# Substitutions in a minibinder against a haloacid dehalogenase-like hydrolase

The binder covered a largely hydrophobic surface of a haloacid dehalogenase-like hydrolase from Flavobacteriaceae, formed by β-strands and neighbouring helices and bordered by charged residues.

Target sequence: MKISFDFDSTLSEPEMQELALKFISKGVDVSVTTSRREKMQGLNFSNEDLFEVTDKLGINRDKVVFTNFNPKYQYLKDFDMHFDDDEVEINDINNFPIKCIGFFFEPKVNTNLEKQY

Starting 75-residue binder: GAYILRPLTKDDDGDLRVVRLTFFEDDDGDPKVKVVDSPLDEEADDETETTAPVTPDEFADMVYELGAEAARRYK

Predicted complex (target, then binder):
């Protein structure tokens, strides 16, 4: 079983970190798949926040996949599950003919999510 | 805090369904999962809702098994 998490607004959140830790404690192979670039042109070390979290969780840094803004489904063919807060990415994963199941993550900070239709 | 996970699944007839898993603590601080299972077309009235006690470990197991079963059934 291989499981993947997006970072921004997903694994950056404590709820998803707790879920990822539960998977790791059960022997699941956990990775990060992010649309970020591996090395960003900009001020400051822009991926330091991501690596601080993966180090804390015990996720090896070579388990971080940088898609450089390419669609994530292209990188997820070997994965069984992926968690992401981006509904477009999740829809693409679920509609593409790969084994990976997309889980759309919604932090329940606002119960009005049920009214968005 | 509380949050929602929303996988896409199939029923026994092969029709697409949306399962919404809400993991939260009730007013007494006890962890619960609310499961809302609906057809992909949310205007249909064929929706079920249940709430049950769940530990964080049991919730992680539920999510794992749901994803593994969904992958076998339609992927």
């Amino acid at each position: 079983m291989k499981i993947s998490f997006d970072f921004d607004s997903t694994l950056s959140e404590p709820e998803m970190q707790e879920l990822a830790l539960k998977f790791i404690s059960k022997g699941v192979d956990v990775s990060v798949t992010t649309s970020r670039r591996e090395k960003m042109q900009g001020l400051n070390f822009s991926n330091e926040d991501l690596f601080e979290v993966t180090d804390k969780l015990g996720i090896n840094r070579d388990k971080v996949v940088f898609t450089n803004f390419n669609p994530k489904y292209q990188y997820l063919k070997d994965f069984d599950m992926h968690f992401d807060d981006d509904e477009v990415e999740i829809n693409d994963i679920n509609n593409f003919p790969i084994k990976c199941i997309g889980f759309f993550f919604e932090p329940k900070v606002n119960t009005n999510l049920e009214k968005q239709y | 805090g509380a949050y929602i996970l929303r996988p896409l699944t199939k029923d026994d007839d092969g029709d697409l369904r949306v399962v919404r898993l809400t993991f939260f603590e009730d007013d007494d601080g006890d962890p619960k999962v609310k499961v809302v299972d609906s057809p992909l077309d949310e205007e249909a009235d064929d929706e079920t809702e249940t709430t049950a006690p769940v530990t964080p470990d049991e919730f992680a197991d539920m999510v794992y098994e749901l994803g593994a079963e969904a992958a076998r059934r339609y992927k």

The binder's first strand paired with the target backbone at Phe104 and Glu106, while its helix lay across target Lys22, Phe23, Phe83, Ile101 and Phe103. All structures and substitution effects were computational predictions, not measurements. Each variant was compared with its parent, the best design up to that point.

## Variant 1

Ile4 to Val and Leu5 to Phe in the first strand were combined with Asp61 to Glu in the helix. Ile4 had touched target Glu106, Leu5 had contacted Met16, Phe83 and Phe105, and Asp61 had paired with Lys26. The set was predicted to impair binding severely. Phe5 additionally reached target Leu19 and Phe103, and Glu61 kept the salt bridge, but Val4 retained only its backbone bond. Binder Gly1 and Val63 also lost contacts, possibly because the larger ring shifted the interface.

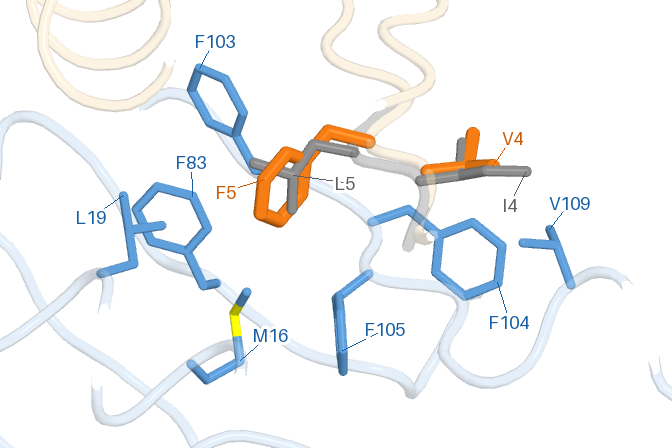
Leu5 to Phe and Ile4 to Val (old side chains gray, new orange) are shown with target Met16, Leu19, Phe83 and Phe105 (blue). Dashes in these pictures mark polar contacts in a single prediction; the description keeps to bonds found in a majority of the models.

## Variant 2

This variant carried Ala2 to Val, Asp57 to Glu and Ala60 to Gly. Ala2 had bonded to the backbone of target Lys108, and both helix residues had touched target Lys22. A large loss of affinity was expected, and no reliable pose emerged. Glycine may have weakened the helix, although its effect was not isolated.

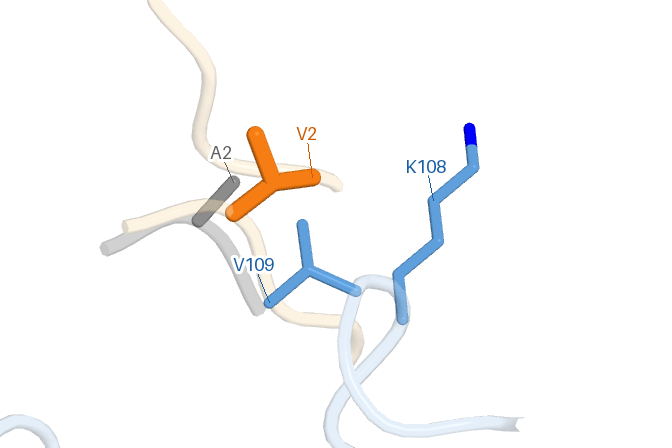
Ala2 to Val is shown with target Lys108 and Val109.

## Variant 3

Ala2 to His, Tyr3 to Ser and Ile4 to Leu altered the N-terminal segment. Tyr3 had rested on target Glu15, Met16 and Phe105, and its neighbours had bonded to Lys108 and Glu106. The combination was predicted to be highly damaging. Leu4 preserved its contacts, but His2 lost the backbone bond and Ser3 reached only Phe105, which probably loosened this end of the strand.

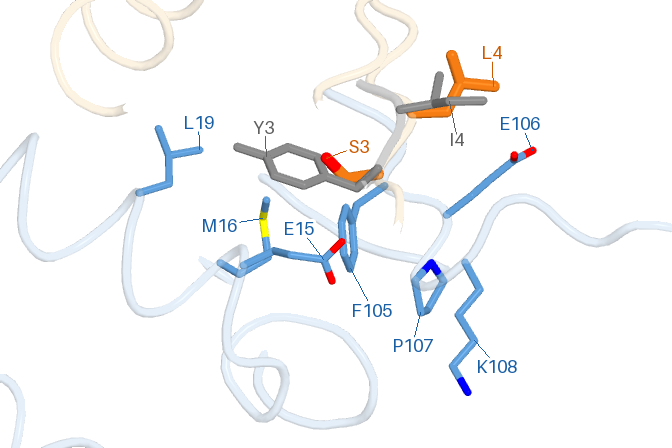
Tyr3 to Ser and Ile4 to Leu are shown with target Glu15, Met16, Phe105 and Glu106.

## Variant 4

Leu66 to Asp replaced a helix residue that had no consistent target contact. It was predicted to be strongly deleterious. Asp66 made none either, yet the binder adopted a different pose, perhaps because the charge disturbed its own hydrophobic packing.

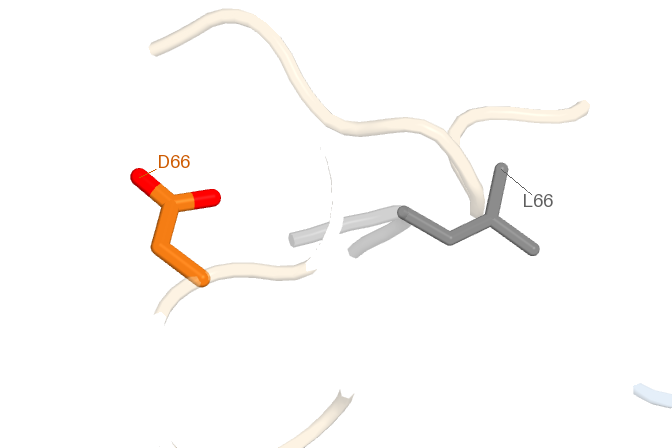
Leu66 to Asp is shown with the parent superimposed on the variant's pose.

## Variant 5

Ala2 to Leu, Tyr3 to Asp and Lys34 to Asn were made together. Ala2 had bonded to target Lys108, Tyr3 had covered Glu15, Met16 and Phe105, and third-strand Lys34 had paired with Glu114. These substitutions were expected to hurt. The pose changed, and none of the new residues held a contact. An aspartate plausibly suited neither the hydrophobic patch nor the acidic Glu15.

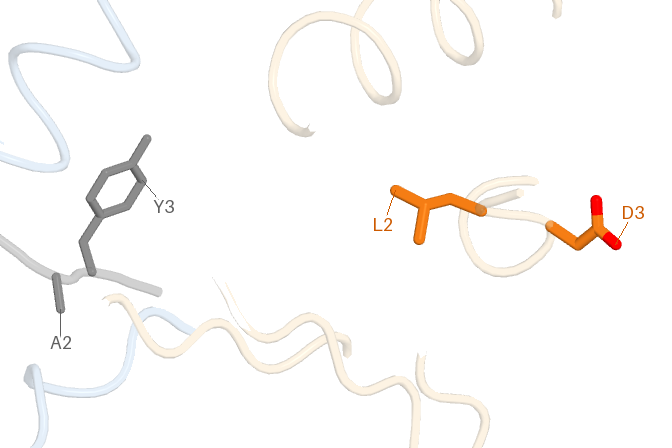
Tyr3 to Asp and Ala2 to Leu are shown with the parent superimposed on the variant's pose.

## Variant 6

The substitutions were Gly1 to Asn, Arg6 to Leu and Asp61 to Asn. Gly1 had bonded to target Glu15, Arg6 to Glu87, Glu106 and the Phe104 backbone, and Asp61 to Lys26. Predicted binding was greatly impaired. Leu6 had no stable partner, and both asparagines only grazed the target, suggesting a cost from removing salt bridges on both strand and helix.

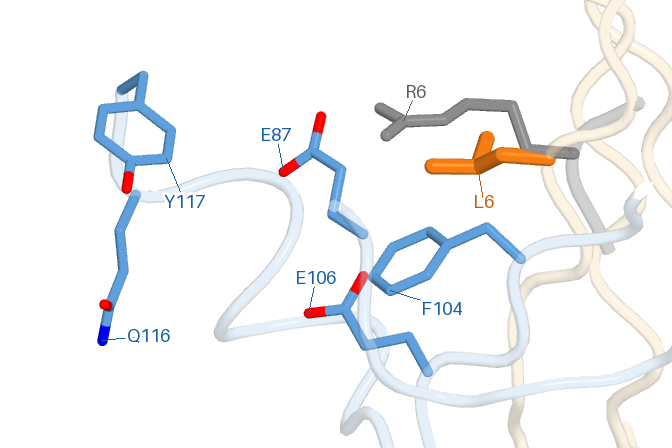
Arg6 to Leu is shown with target Glu87, Phe104 and Glu106.

## Variant 7

Ala60 to Asp changed a helix residue lying against target Lys22. It was expected to reduce affinity sharply. Asp60 touched target Leu19 and Lys22 but sat near Glu18, and binder Arg6 lost its bridge to Glu106. Repulsion from Glu18 likely outweighed any attraction to the lysine.

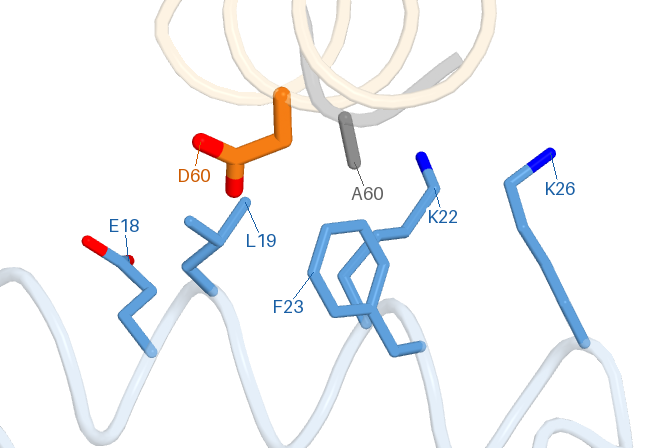
Ala60 to Asp is shown with target Glu18, Leu19 and Lys22.

## Variant 8

The helix received Asp57 to Gln, Tyr64 to Trp and Ala71 to Phe. Asp57 had paired with target Lys22, Tyr64 had touched Met1 and Val28, and Ala71 had brushed Lys99 and Ile101. The result was predicted to be very damaging, and the binder could not be placed with confidence. Added bulk and the lost charge were both possible causes.

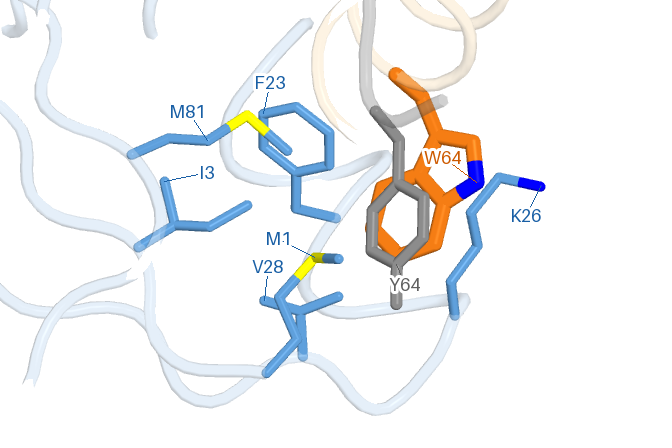
Tyr64 to Trp is shown with target Met1, Phe23 and Val28.

## Variant 9

Arg6 to Leu was combined with Glu42 to Asp and Tyr64 to His. Arg6 had engaged target Glu87, Phe104 and Glu106, Tyr64 had met Met1 and Val28, and loop residue Glu42 had no regular partner. The variant was expected to hurt considerably. Its pose was uncertain, so contacts offered no explanation, although it shared the loss of Arg6 with variant 6.

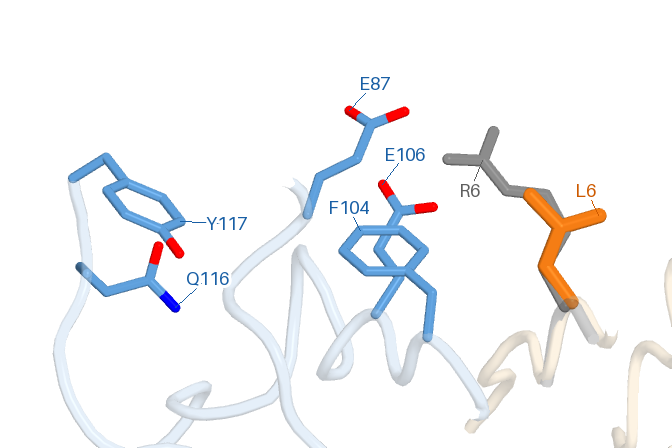
Arg6 to Leu is shown beside target Glu87, Phe104 and Glu106.

## Variant 10

Ile4 to Ala shortened a strand residue that had met target Glu106 through packing and backbone bonding. It was predicted to improve binding greatly, and the variant became the parent. Ala4 kept both interactions, binder Arg20 gained salt bridges to target Glu106 and Glu114, and Ala2 gained a backbone bond to target Val109. The smaller side chain may have made room for these partners to approach.

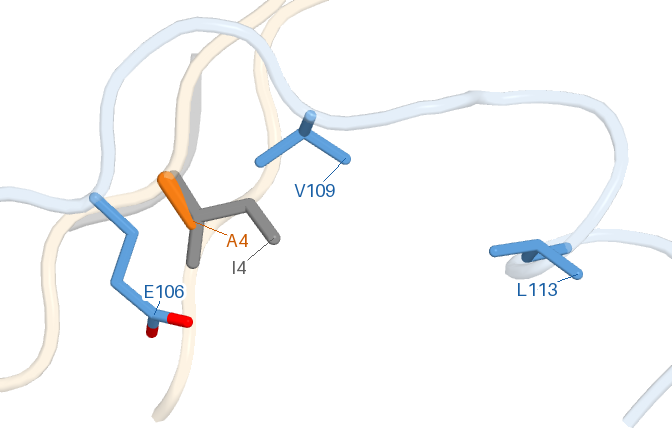
Ile4 to Ala is shown with target Glu106, Val109 and Leu113.

## Variant 11

Ala4 to Gly, Lys34 to Ser and Lys75 to Arg were introduced together. Ala4 had touched target Glu106, Lys34 had paired with Glu114, and C-terminal Lys75 had hydrogen-bonded to the backbone of Ile93, Asn94, Phe96 and Ile98. The set was predicted to be strongly deleterious. Gly4 kept only its backbone bond, Ser34 disengaged, and Arg75 merely skimmed target Lys99. The broad guanidinium group may have fitted poorly where backbone carbonyls had surrounded lysine's compact amine.

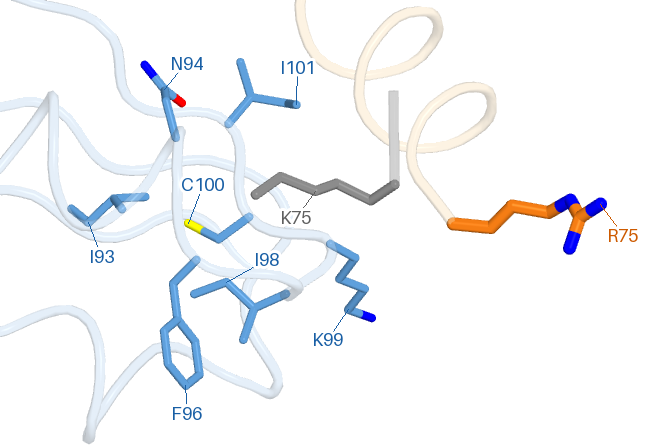
Lys75 to Arg is shown with target Ile93, Asn94, Phe96, Ile98 and Lys99.

## Variant 12

Tyr74 to Arg replaced a helix residue that, in this parent, had touched target Asn94 and bonded to its backbone. Affinity was expected to fall steeply. In an altered pose, Arg74 paired with target Asp80 but lay against the like-charged Lys99. The new salt bridge apparently did not compensate for the rearrangement.

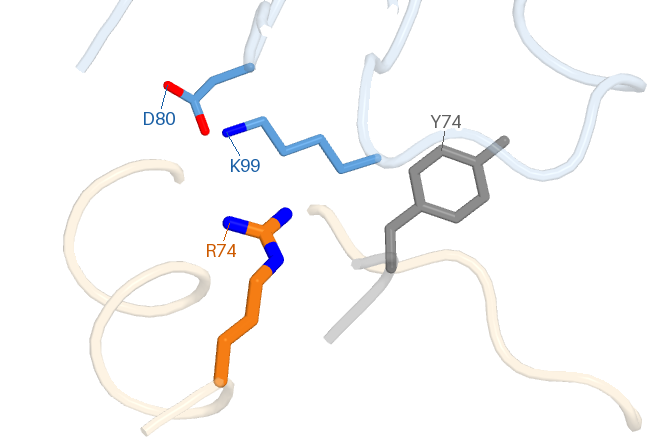
Tyr74 to Arg is shown with target Asp80 and Lys99, with the parent superimposed on the variant's pose.

## Variant 13

Leu8 to Pro altered the loop after the first strand, where leucine had contacted target Asn94. It was predicted to impair binding severely. Pro8 touched target Asn94 and Ile101, but the binder sat differently. A second proline directly after Pro7 may have constrained the backbone unfavorably.

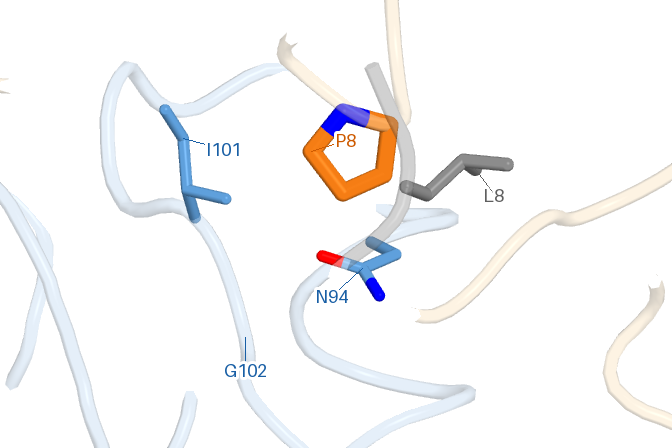
Leu8 to Pro is shown with target Asn94, Ile101 and Gly102.

## Variant 14

This variant combined Tyr3 to Phe, Thr9 to Ala and Ala68 to Leu. Tyr3 had covered target Glu15, Met16 and Phe105, loop residue Thr9 had no lasting contact, and helix residue Ala68 had scarcely reached Met1 and Met81. The combination was predicted to be beneficial, and all three were carried forward. Phe3 retained the ring's contacts, Ala9 remained unengaged, Leu68 settled against both target methionines, and binder Leu8 reached target Ile101. Better hydrophobic filling by Leu68 was a plausible cause, but it was not tested alone.

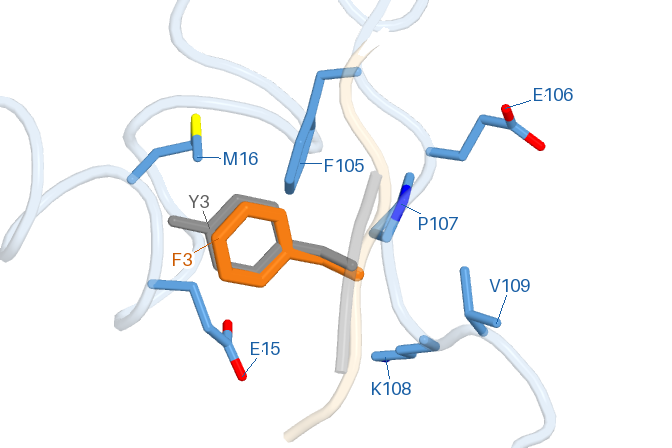
Tyr3 to Phe is shown with target Glu15, Met16 and Phe105.

## Variant 15

Ala70 to Val enlarged a helix residue facing target Ile101. It was predicted to be highly damaging. Val70 kept that contact and binder Lys34 gained packing against target Glu114, but Leu8 lost target Ile101 and Tyr64 lost target Ile3. The branched side chain may have wedged a closely fitted helix out of position.

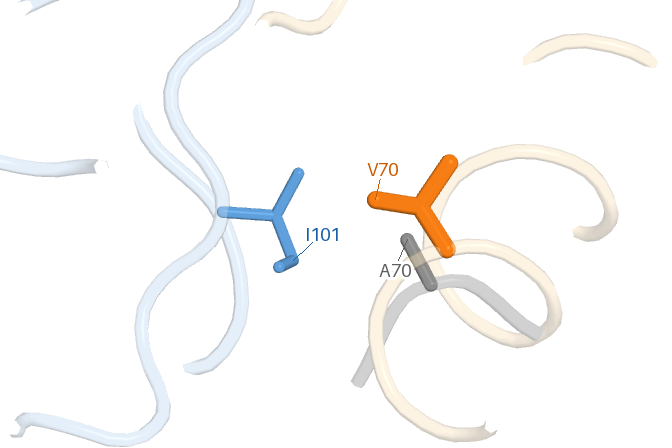
Ala70 to Val is shown with target Ile101.

## Variant 16

Val18 to Ile changed a second-strand residue with no persistent target contact. It was predicted to be neutral, and the parent was retained. Ile18 also stayed off the interface, which probably explained the tolerance.

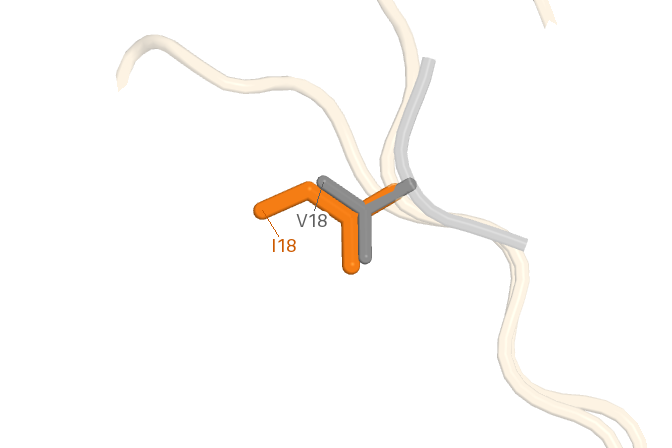
Val18 to Ile is shown with no target residue nearby.

## Best design and target preferences

Variant 14 was the best design overall and was predicted to bind far better than the start, with a confidently modelled interface. It carried Tyr3 to Phe, Ile4 to Ala, Thr9 to Ala and Ala68 to Leu.

Final sequence: GAFALRPLAKDDDGDLRVVRLTFFEDDDGDPKVKVVDSPLDEEADDETETTAPVTPDEFADMVYELGLEAARRYK

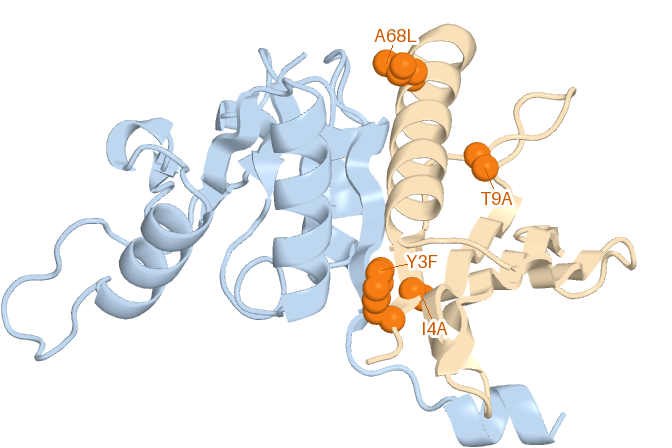
The final complex is shown with the target pale blue, the binder pale orange and the substituted side chains as orange spheres.

The predictions favored a binder strand paired with target Phe104 and Glu106, with an aromatic ring at position 3, alanine at 4 and leucine at 5. Binder Arg6, Arg20 and Lys34 complemented the target's acidic Glu87, Glu106 and Glu114. Along the helix, the favored design placed Asp57 and Asp61 opposite target Lys22 and Lys26, set Val63, Tyr64 and Leu68 on the hydrophobic surface, and kept alanine at the close-fitting positions 60 and 70. Lys75 tied the C-terminus to the target backbone.

Single substitutions argued most directly against aspartate at binder positions 60 and 66, proline at 8, valine at 70 and arginine at 74. Combined substitutions suggested, less conclusively, that the ring at position 3, Arg6 and Lys75 should be preserved.